# Tuning a nanobody against a Hyphomicrobiales prophage regulatory protein

The most distinctive residue of this site had no side chain: a glycine in a target loop, offering its backbone for hydrogen bonding. The target was a prophage regulatory protein from Hyphomicrobiales, or possibly one domain of it.

Target sequence: MTQRCTSEDSVILIAAKEVSRLTSLSRTQIDRYRMDGRFPVPVVLGGKRMAFVKAEVIAWIEDRIANHRKKT

Starting nanobody: QVQLVETGGGLVQPGGSLRLSCTASGFTNKFTYMNWVRQAPGKGLEWLSLISGDGNEISYADSVKGRFTISRDNAKNTLYLQMNSLQPDDTAVYFCARSWGGGIRDLLRGITHWGQGTQVTVSS

The predicted pose of the binder on its target:
């Protein structure tokens, strides 16, 4: 079997609006996290257009779930 | 859970070399920046170097540029720091650390996880 993982075989770029929807963060919060190095680095598509790699955003979300749950 | 474990510290004479390793687990290593940071006795944290997930973006602090080399092997989930021409002022606890990207002005601000550190002592 030559394939390893579907996320490695398929690169999907998503816009900031979709990132905001997936993460429940505002665009302002995403920008602050990005500038602090606390969020995946976007891909420049040309001019001022930027997109995020979906797999990286999902990995970030999974990290939040695994390591940043509020304890009761 | 994210775990970062440093090895390779020890005692070395001035002018000597050491290679530090950091084994990472609990996250997709190729999506994150890895960093080396040190803390000398009685001093604050000093960021030293970063490397991007694919290895194509590398930066060094001026204090170590030309003497230290960062690298990573994503197949082994391992980060390395080759330290050459070591001097007593390089004595410190060395940490590997994970971030999602490089910060703009304060490279420590983006660090989300820290290893426990490994002691490097440069003394004759």
């Amino acid at each position: 079997m030559t394939q390893r993982c579907t996320s490695e075989d398929s690169v999907i770029l998503i816009a900031a609006k979709e990132v905001s929807r997936l993460t429940s963060l505002s665009r302002t919060q995403i920008d602050r996290y990005r500038m602090d190095g606390r969020f995946p680095v976007p891909v420049v598509l040309g001019g001022k257009r930027m997109a995020f790699v979906k797999a990286e955003v999902i990995a970030w979300i999974e990290d939040r779930i695994a390591n940043h749950r509020k304890k009761t | 859970q994210v775990q970062l474990v440093e090895t390779g510290g020890g005692l070395v004479q001035p002018g000597g070399s050491l290679r530090l390793s950091c084994t990472a687990s609990g996250f997709t290593n190729k999506f994150t920046y890895m960093n080396w940071v040190r803390q000398a006795p009685g001093k604050g944290l000093e960021w030293l170097s970063l490397i991007s997930g694919d290895g194509n973006e590398i930066s060094y602090a001026d204090s170590v540029k030309g003497r230290f080399t960062i690298s990573r092997d994503n197949a082994k989930n391992t980060l390395y720091l080759q330290m050459n021409s070591l001097q007593p002022d390089d004595t410190a606890v060395y940490f590997c650390a994970r971030s999602w990207g490089g910060g703009i002005r304060d490279l420590l601000r983006g660090i989300t996880h820290w290893g426990q550190g490994t002691q490097v002592t440069v003394s004759s």

All structures were predicted, and each outcome came from comparing computed interfaces, with nothing measured. Numbering is sequential along each chain and follows no antibody scheme.

In the starting model, the nanobody's CDR3 residues Trp100 and Gly101 hydrogen-bonded backbone to backbone with that glycine, Gly37. Binder Ile104 and Gly110 did likewise with target Met35 and Asp36, respectively. Salt bridges joined binder Arg98 to target Asp63 and binder Arg109 to target Asp36, while CDR1 supplied Phe31 and Tyr33 for packing. Each candidate was built on the best design so far, the incumbent.

## Phe31Thr, Ser99Phe, Gly101Asn and Gly103Val

This candidate was predicted to be a far weaker binder than the starting design. Binder Phe31 had rested against target Ala55, Glu56 and Ala59, while the three small CDR3 residues lay by target Gly37. No reliable pose emerged afterward. Removing a ring and crowding the loop were both plausible causes, but could not be separated.

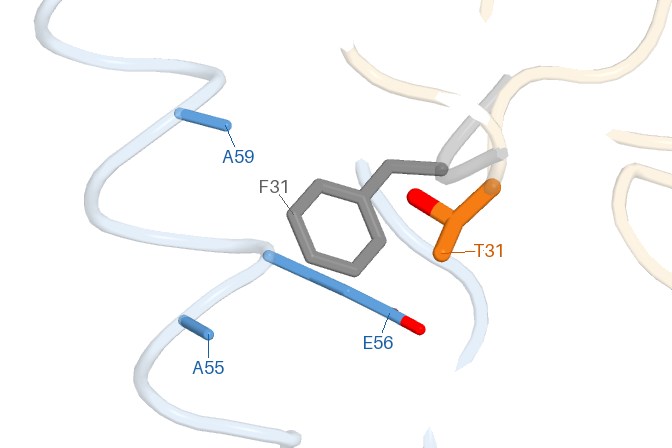
Phe31Thr is overlaid on the incumbent's pose, with the old side chain gray, the new one orange, and target Ala55, Glu56 and Ala59 blue. These views use one predicted model apiece and draw its polar contacts as dashes; the text follows the consensus of the predictions, so the two can differ.

## Trp100Tyr

The Trp100Tyr variant's affinity was estimated to be far below the incumbent's. The tryptophan had nestled among target Arg38, Phe39, Pro40, Ala59, Trp60 and Asp63, spanning loop and helix. With tyrosine, the binder could not be placed confidently, suggesting that a smaller aromatic ring could not fill that space.

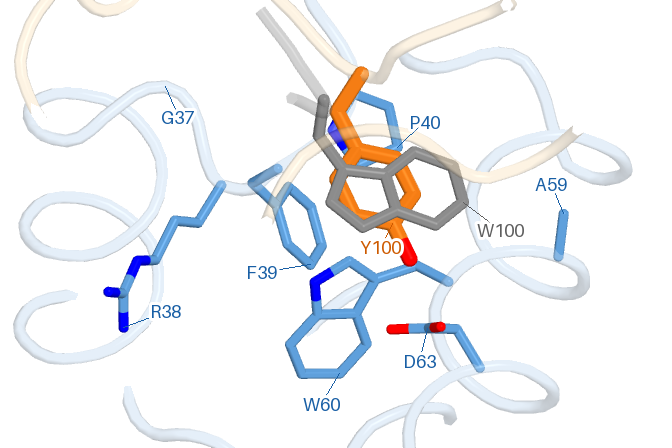
Trp100Tyr is shown with target Gly37 through Pro40, Ala59, Trp60 and Asp63.

## Phe31Lys, Ser99Leu, Trp100Ile and Gly103Asn

Honestly, this mutant looked like a big step backward in the prediction. It removed two aromatic side chains that had lain against the target and enlarged two residues beside target Gly37. Its pose was uncertain, and lost nonpolar packing was one likely reason.

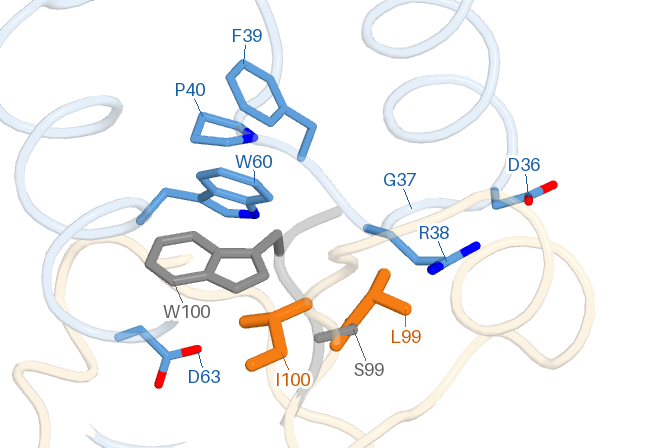
Trp100Ile and Ser99Leu are overlaid on the incumbent's pose near target Asp36 through Pro40, Trp60 and Asp63.

## Gly101Ala

The modeled grip of the Gly101Ala variant loosened. Glycine had bonded to the backbone of target Gly37, and adding just a methyl group left no dependable pose. The position may have needed glycine's small size or the backbone angles it allows.

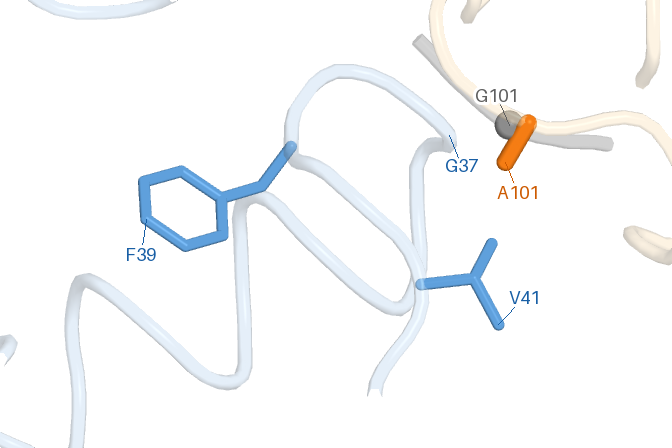
Gly101Ala appears beside target Gly37, Phe39 and Val41.

## Trp100Ile

The modeling suggested that Trp100Ile greatly loosened binding versus the incumbent. Tryptophan's contacts around target Phe39 and Trp60 gave way to an unresolved pose. Together with the tyrosine result, this implied that neither hydrophobicity nor aromaticity sufficed without the broad indole ring.

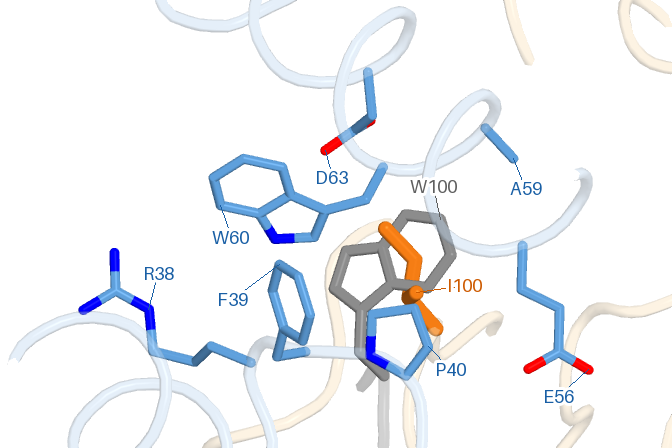
Trp100Ile is drawn among target Arg38, Phe39, Pro40, Glu56, Ala59, Trp60 and Asp63.

## Ile111Met

The nanobody with Ile111Met was expected to bind about as avidly as the incumbent. Neither side chain at this CDR3 position touched the target consistently, so the exchange had no obvious contact to alter. The starting design remained the incumbent.

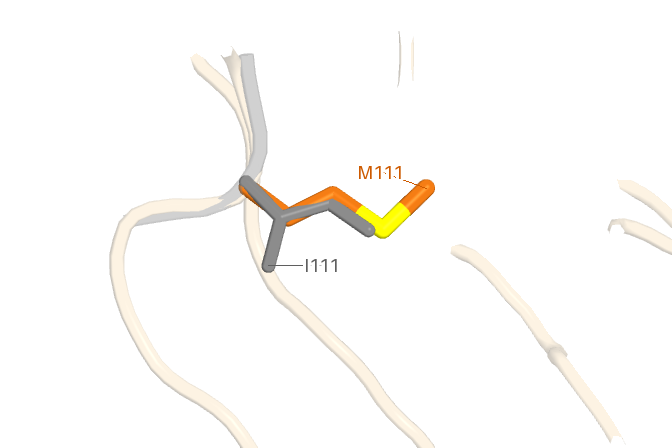
Ile111Met is shown with no target residue close enough to draw.

## Ile111Leu

As a variant of the incumbent, Ile111Leu was a stronger predicted binder, and it was carried forward. Leucine made no lasting target contact either, but binder Arg105 gained a salt bridge to target Asp36. Moving the side chain's branch point may have let CDR3 settle differently, in a way unbranched methionine did not.

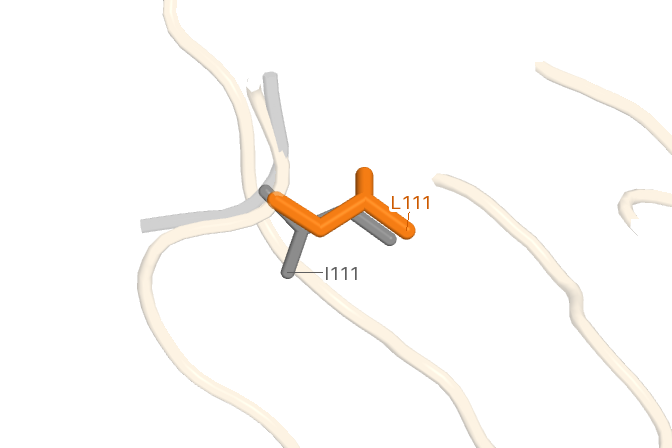
Ile111Leu is shown without any target residue in drawing range.

## Phe31Tyr, Tyr33Trp, Gly102Arg and Ile104Pro

This candidate's estimated affinity was close to the incumbent's, and it was not kept. The new aromatics preserved the old packing, Tyr31 against the target helix and Trp33 against target Val41. Binder Arg102 only grazed the surface, much as glycine had. Pro104 still leaned on target Met35 but lost the backbone hydrogen bond, consistent with proline's lack of an amide hydrogen.

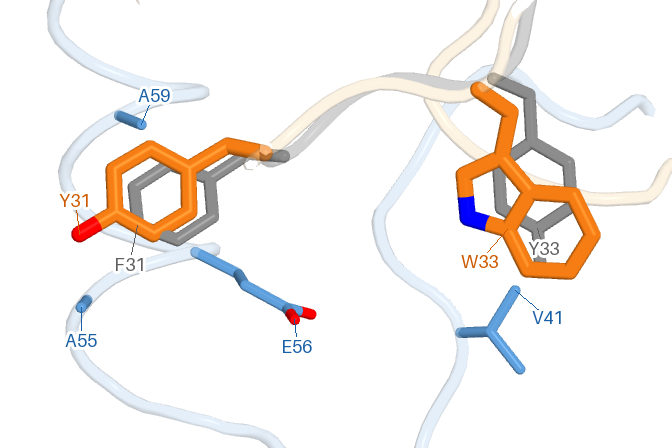
Phe31Tyr and Tyr33Trp appear with target Val41, Ala55, Glu56 and Ala59.

## Asn29Ser, Phe31Tyr, Ser99Pro and Ile104Pro

Frankly, the computed result looked like a large setback. No trustworthy pose remained. Tyr31 and Pro104 had just been tolerated in other company, and binder Asn29 had no stable target contact. Suspicion therefore fell on Ser99Pro, which could have distorted the backbone next to Trp100, though it was never tested alone.

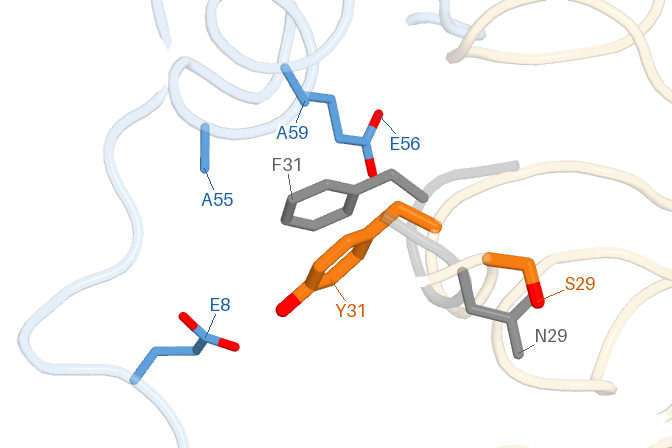
Phe31Tyr and Asn29Ser are overlaid on the incumbent's pose with target Glu8, Ala55, Glu56 and Ala59.

## Thr112Asp

The predicted grip tightened with Thr112Asp, which joined Leu111 in the incumbent. The CDR3 threonine had made no persistent target contact, whereas the aspartate sat near target Asp63. Like charges ordinarily repel, so the contacts did not explain the gain.

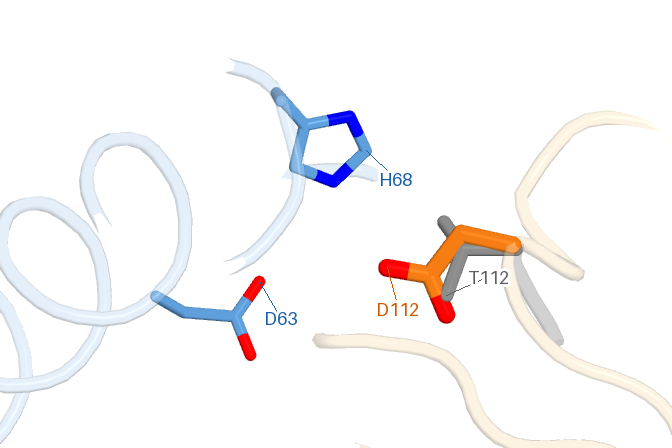
Thr112Asp is drawn near target Asp63 and His68.

## Ser99Ala, Gly102Ala, Arg109Ile and Gly110Arg

The modeled complex indicated much looser binding for this set. Both alanines kept only glancing contacts. Binder Ile109 hydrogen-bonded through its backbone to target Arg38, and Arg110 lay against target Gly37, but these positions lost their packing, salt bridge and backbone bond with target Asp36. That loss seemed the likeliest cost, although no single substitution was isolated.

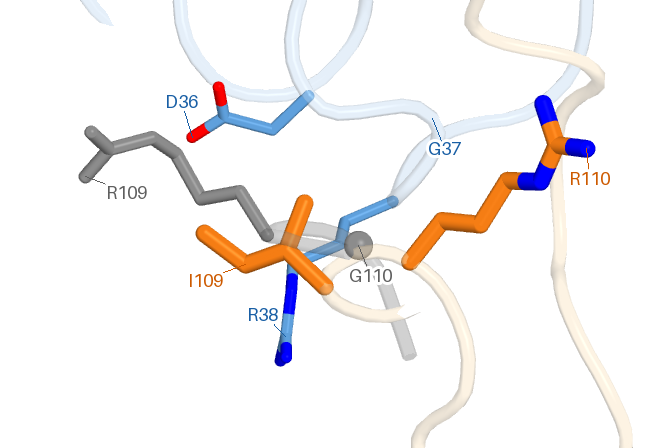
Gly110Arg and Arg109Ile appear beside target Asp36, Gly37 and Arg38.

## Asn29Ser, Tyr33Trp, Gly102Pro and Ile104Pro

This candidate was expected to bind more avidly than the incumbent, and all four substitutions were kept. Binder Pro102 packed against target Val41, which glycine had merely brushed, while Trp33 maintained tyrosine's contact there. Pro104 stayed against target Met35 without the old backbone bond, and binder Arg105 gained one to that methionine. Ser29 had no regular target contact. The prolines may have stiffened CDR3 in a suitable shape, but the credit belonged to the group.

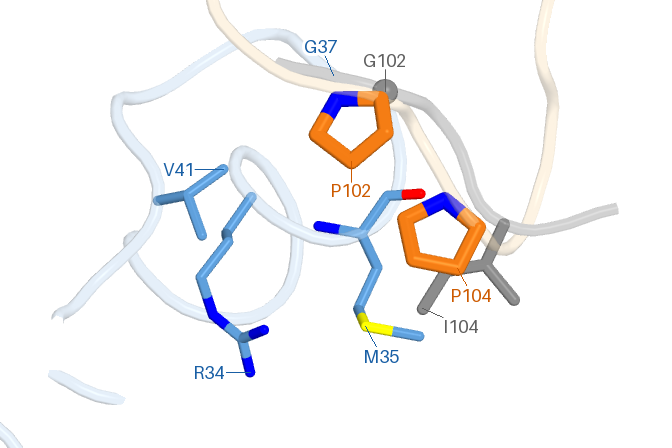
Gly102Pro and Ile104Pro are shown with target Arg34, Met35, Gly37 and Val41.

## Phe31Tyr

Honestly, Phe31Tyr looked like a wash in the model, so phenylalanine stayed. Both rings covered target Ala55, Glu56 and Ala59, and the added hydroxyl apparently offered little on this helical face.

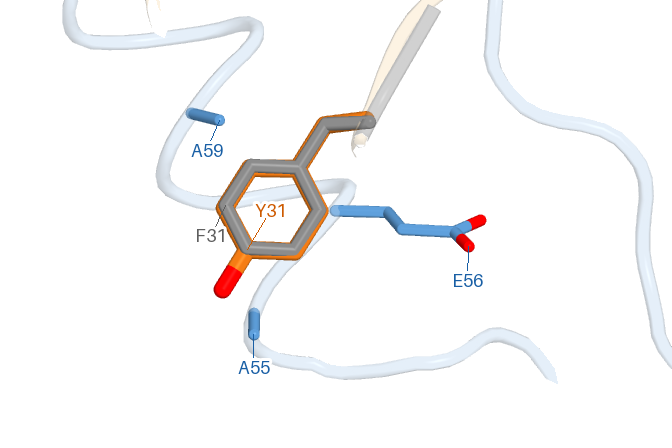
Phe31Tyr is drawn against target Ala55, Glu56 and Ala59.

## Gly103Asn

The computed grip of the Gly103Asn variant slackened. Glycine had skimmed target Arg34 through Gly37, whereas asparagine held no consistent contact. Binder Pro104 also lost its packing against target Met35, and Arg105 its backbone bond there. A side chain at 103 probably disturbed the turn that positioned those neighbors.

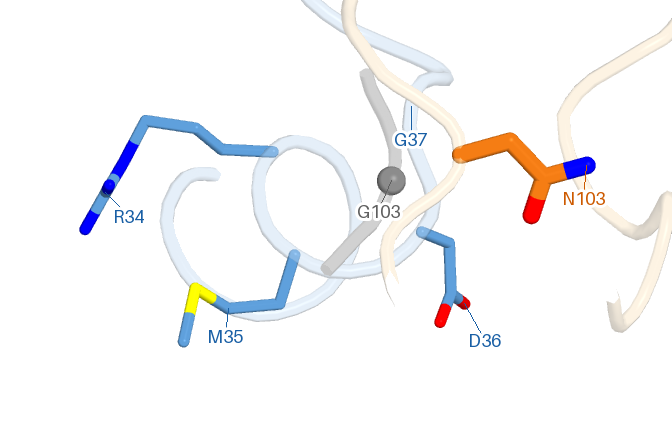
Gly103Asn appears alongside target Arg34, Met35, Asp36 and Gly37.

## Asp112His

The modeling pointed to far looser binding with Asp112His. Aspartate had sat near target Asp63, but histidine yielded no convincing pose to inspect. Since neutral threonine had supported a pose, the ring's bulk may have mattered beyond the lost charge.

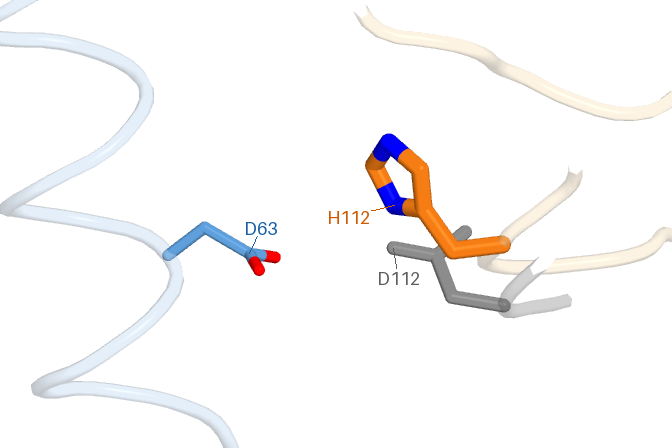
Asp112His is shown near target Asp63.

## Gly101Gln

The nanobody with Gly101Gln was expected to bind far less avidly than the incumbent. In place of glycine's backbone bond, glutamine hydrogen-bonded to the backbones of target Arg34 and Phe39 and pressed against Gly37 and Val41. The pose shifted, adding bonds from binder Val2 and Arg109 to target Asn67 and Arg38, respectively. However, binder Trp100 lost its bond to target Gly37, and Trp33 and Pro102 came off target Val41. The new contacts apparently could not repay the disruption.

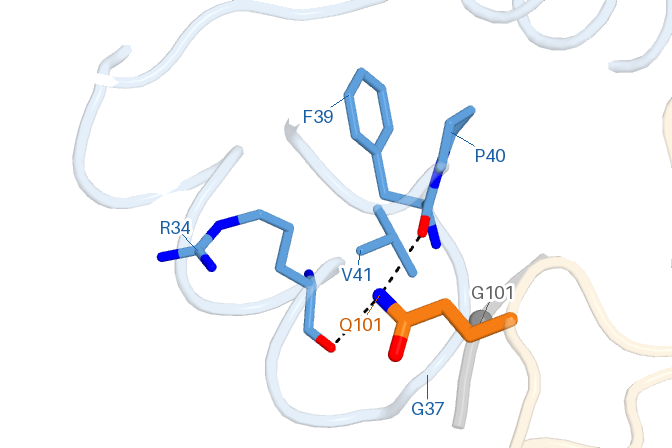
Gly101Gln is drawn among target Arg34, Gly37, Phe39, Pro40 and Val41.

## Pro102Val

Pro102Val was predicted to be about as effective a binder as the incumbent, and proline stayed. Valine touched target Val41 more lightly, and binder Arg105 lost its backbone bond to target Met35. Neither that bond nor proline's closer packing therefore seemed essential.

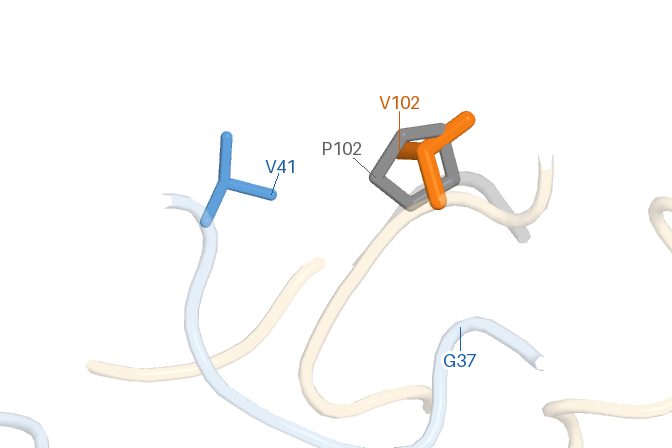
Pro102Val appears beside target Gly37 and Val41.

## Ser99Asp, Gly103Tyr, Asp106Glu and Gly110Lys

This variant's affinity was estimated to be far lower than the incumbent's. Binder Gly110 had bonded to the backbone of target Asp36, and the other three residues had made light contacts along target Met35 to Gly37. No pose was well supported afterward. Replacing two glycines with large residues may have crowded the loop, though the altered charges could also have contributed.

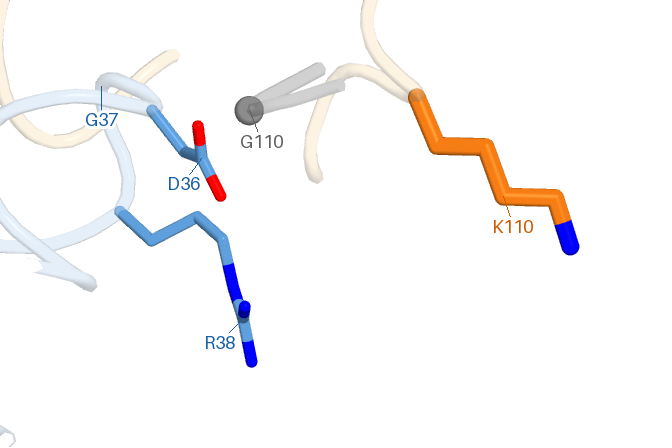
Gly110Lys is overlaid on the incumbent's pose beside target Asp36, Gly37 and Arg38.

## The resulting design and the target's preferences

The best design carried Asn29Ser, Tyr33Trp, Gly102Pro, Ile104Pro, Ile111Leu and Thr112Asp. It had a confidently modeled interface and was predicted to bind far better than the start.

Final sequence: QVQLVETGGGLVQPGGSLRLSCTASGFTSKFTWMNWVRQAPGKGLEWLSLISGDGNEISYADSVKGRFTISRDNAKNTLYLQMNSLQPDDTAVYFCARSWGPGPRDLLRGLDHWGQGTQVTVSS

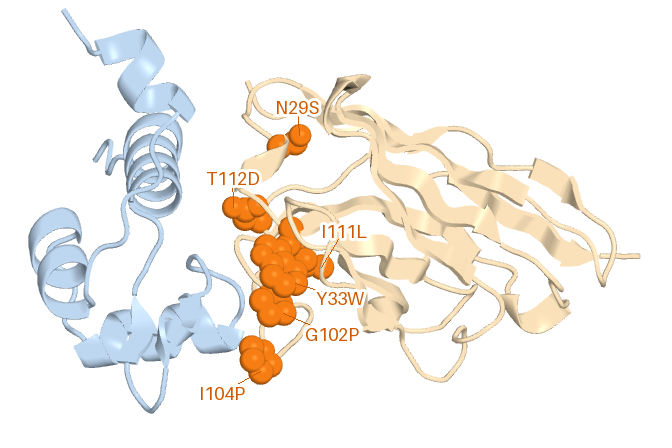
The whole final complex shows the target in pale blue and the binder in pale orange, with side chains that differ from the start as orange spheres.

The predictions favored a binder with tryptophan at 100, bridging the target's loop and helix, and glycine at 101 and 103, lying close along the backbone around target Gly37. They favored keeping binder Arg109 and Gly110 on target Asp36, joined by Arg105. The salt bridge from binder Arg98 to target Asp63 was retained but never tested. Binder position 31 accepted phenylalanine or tyrosine, and 33 took tyrosine or tryptophan against target Val41.

The models also preferred binder Leu111 and Asp112, possibly for indirect reasons, and prolines at 102 and 104 as part of a group, with valine serving about equally at 102. They disfavored smaller replacements for Trp100, side chains at 101 or 103, histidine at 112, and combined changes that gave up contacts with target Asp36.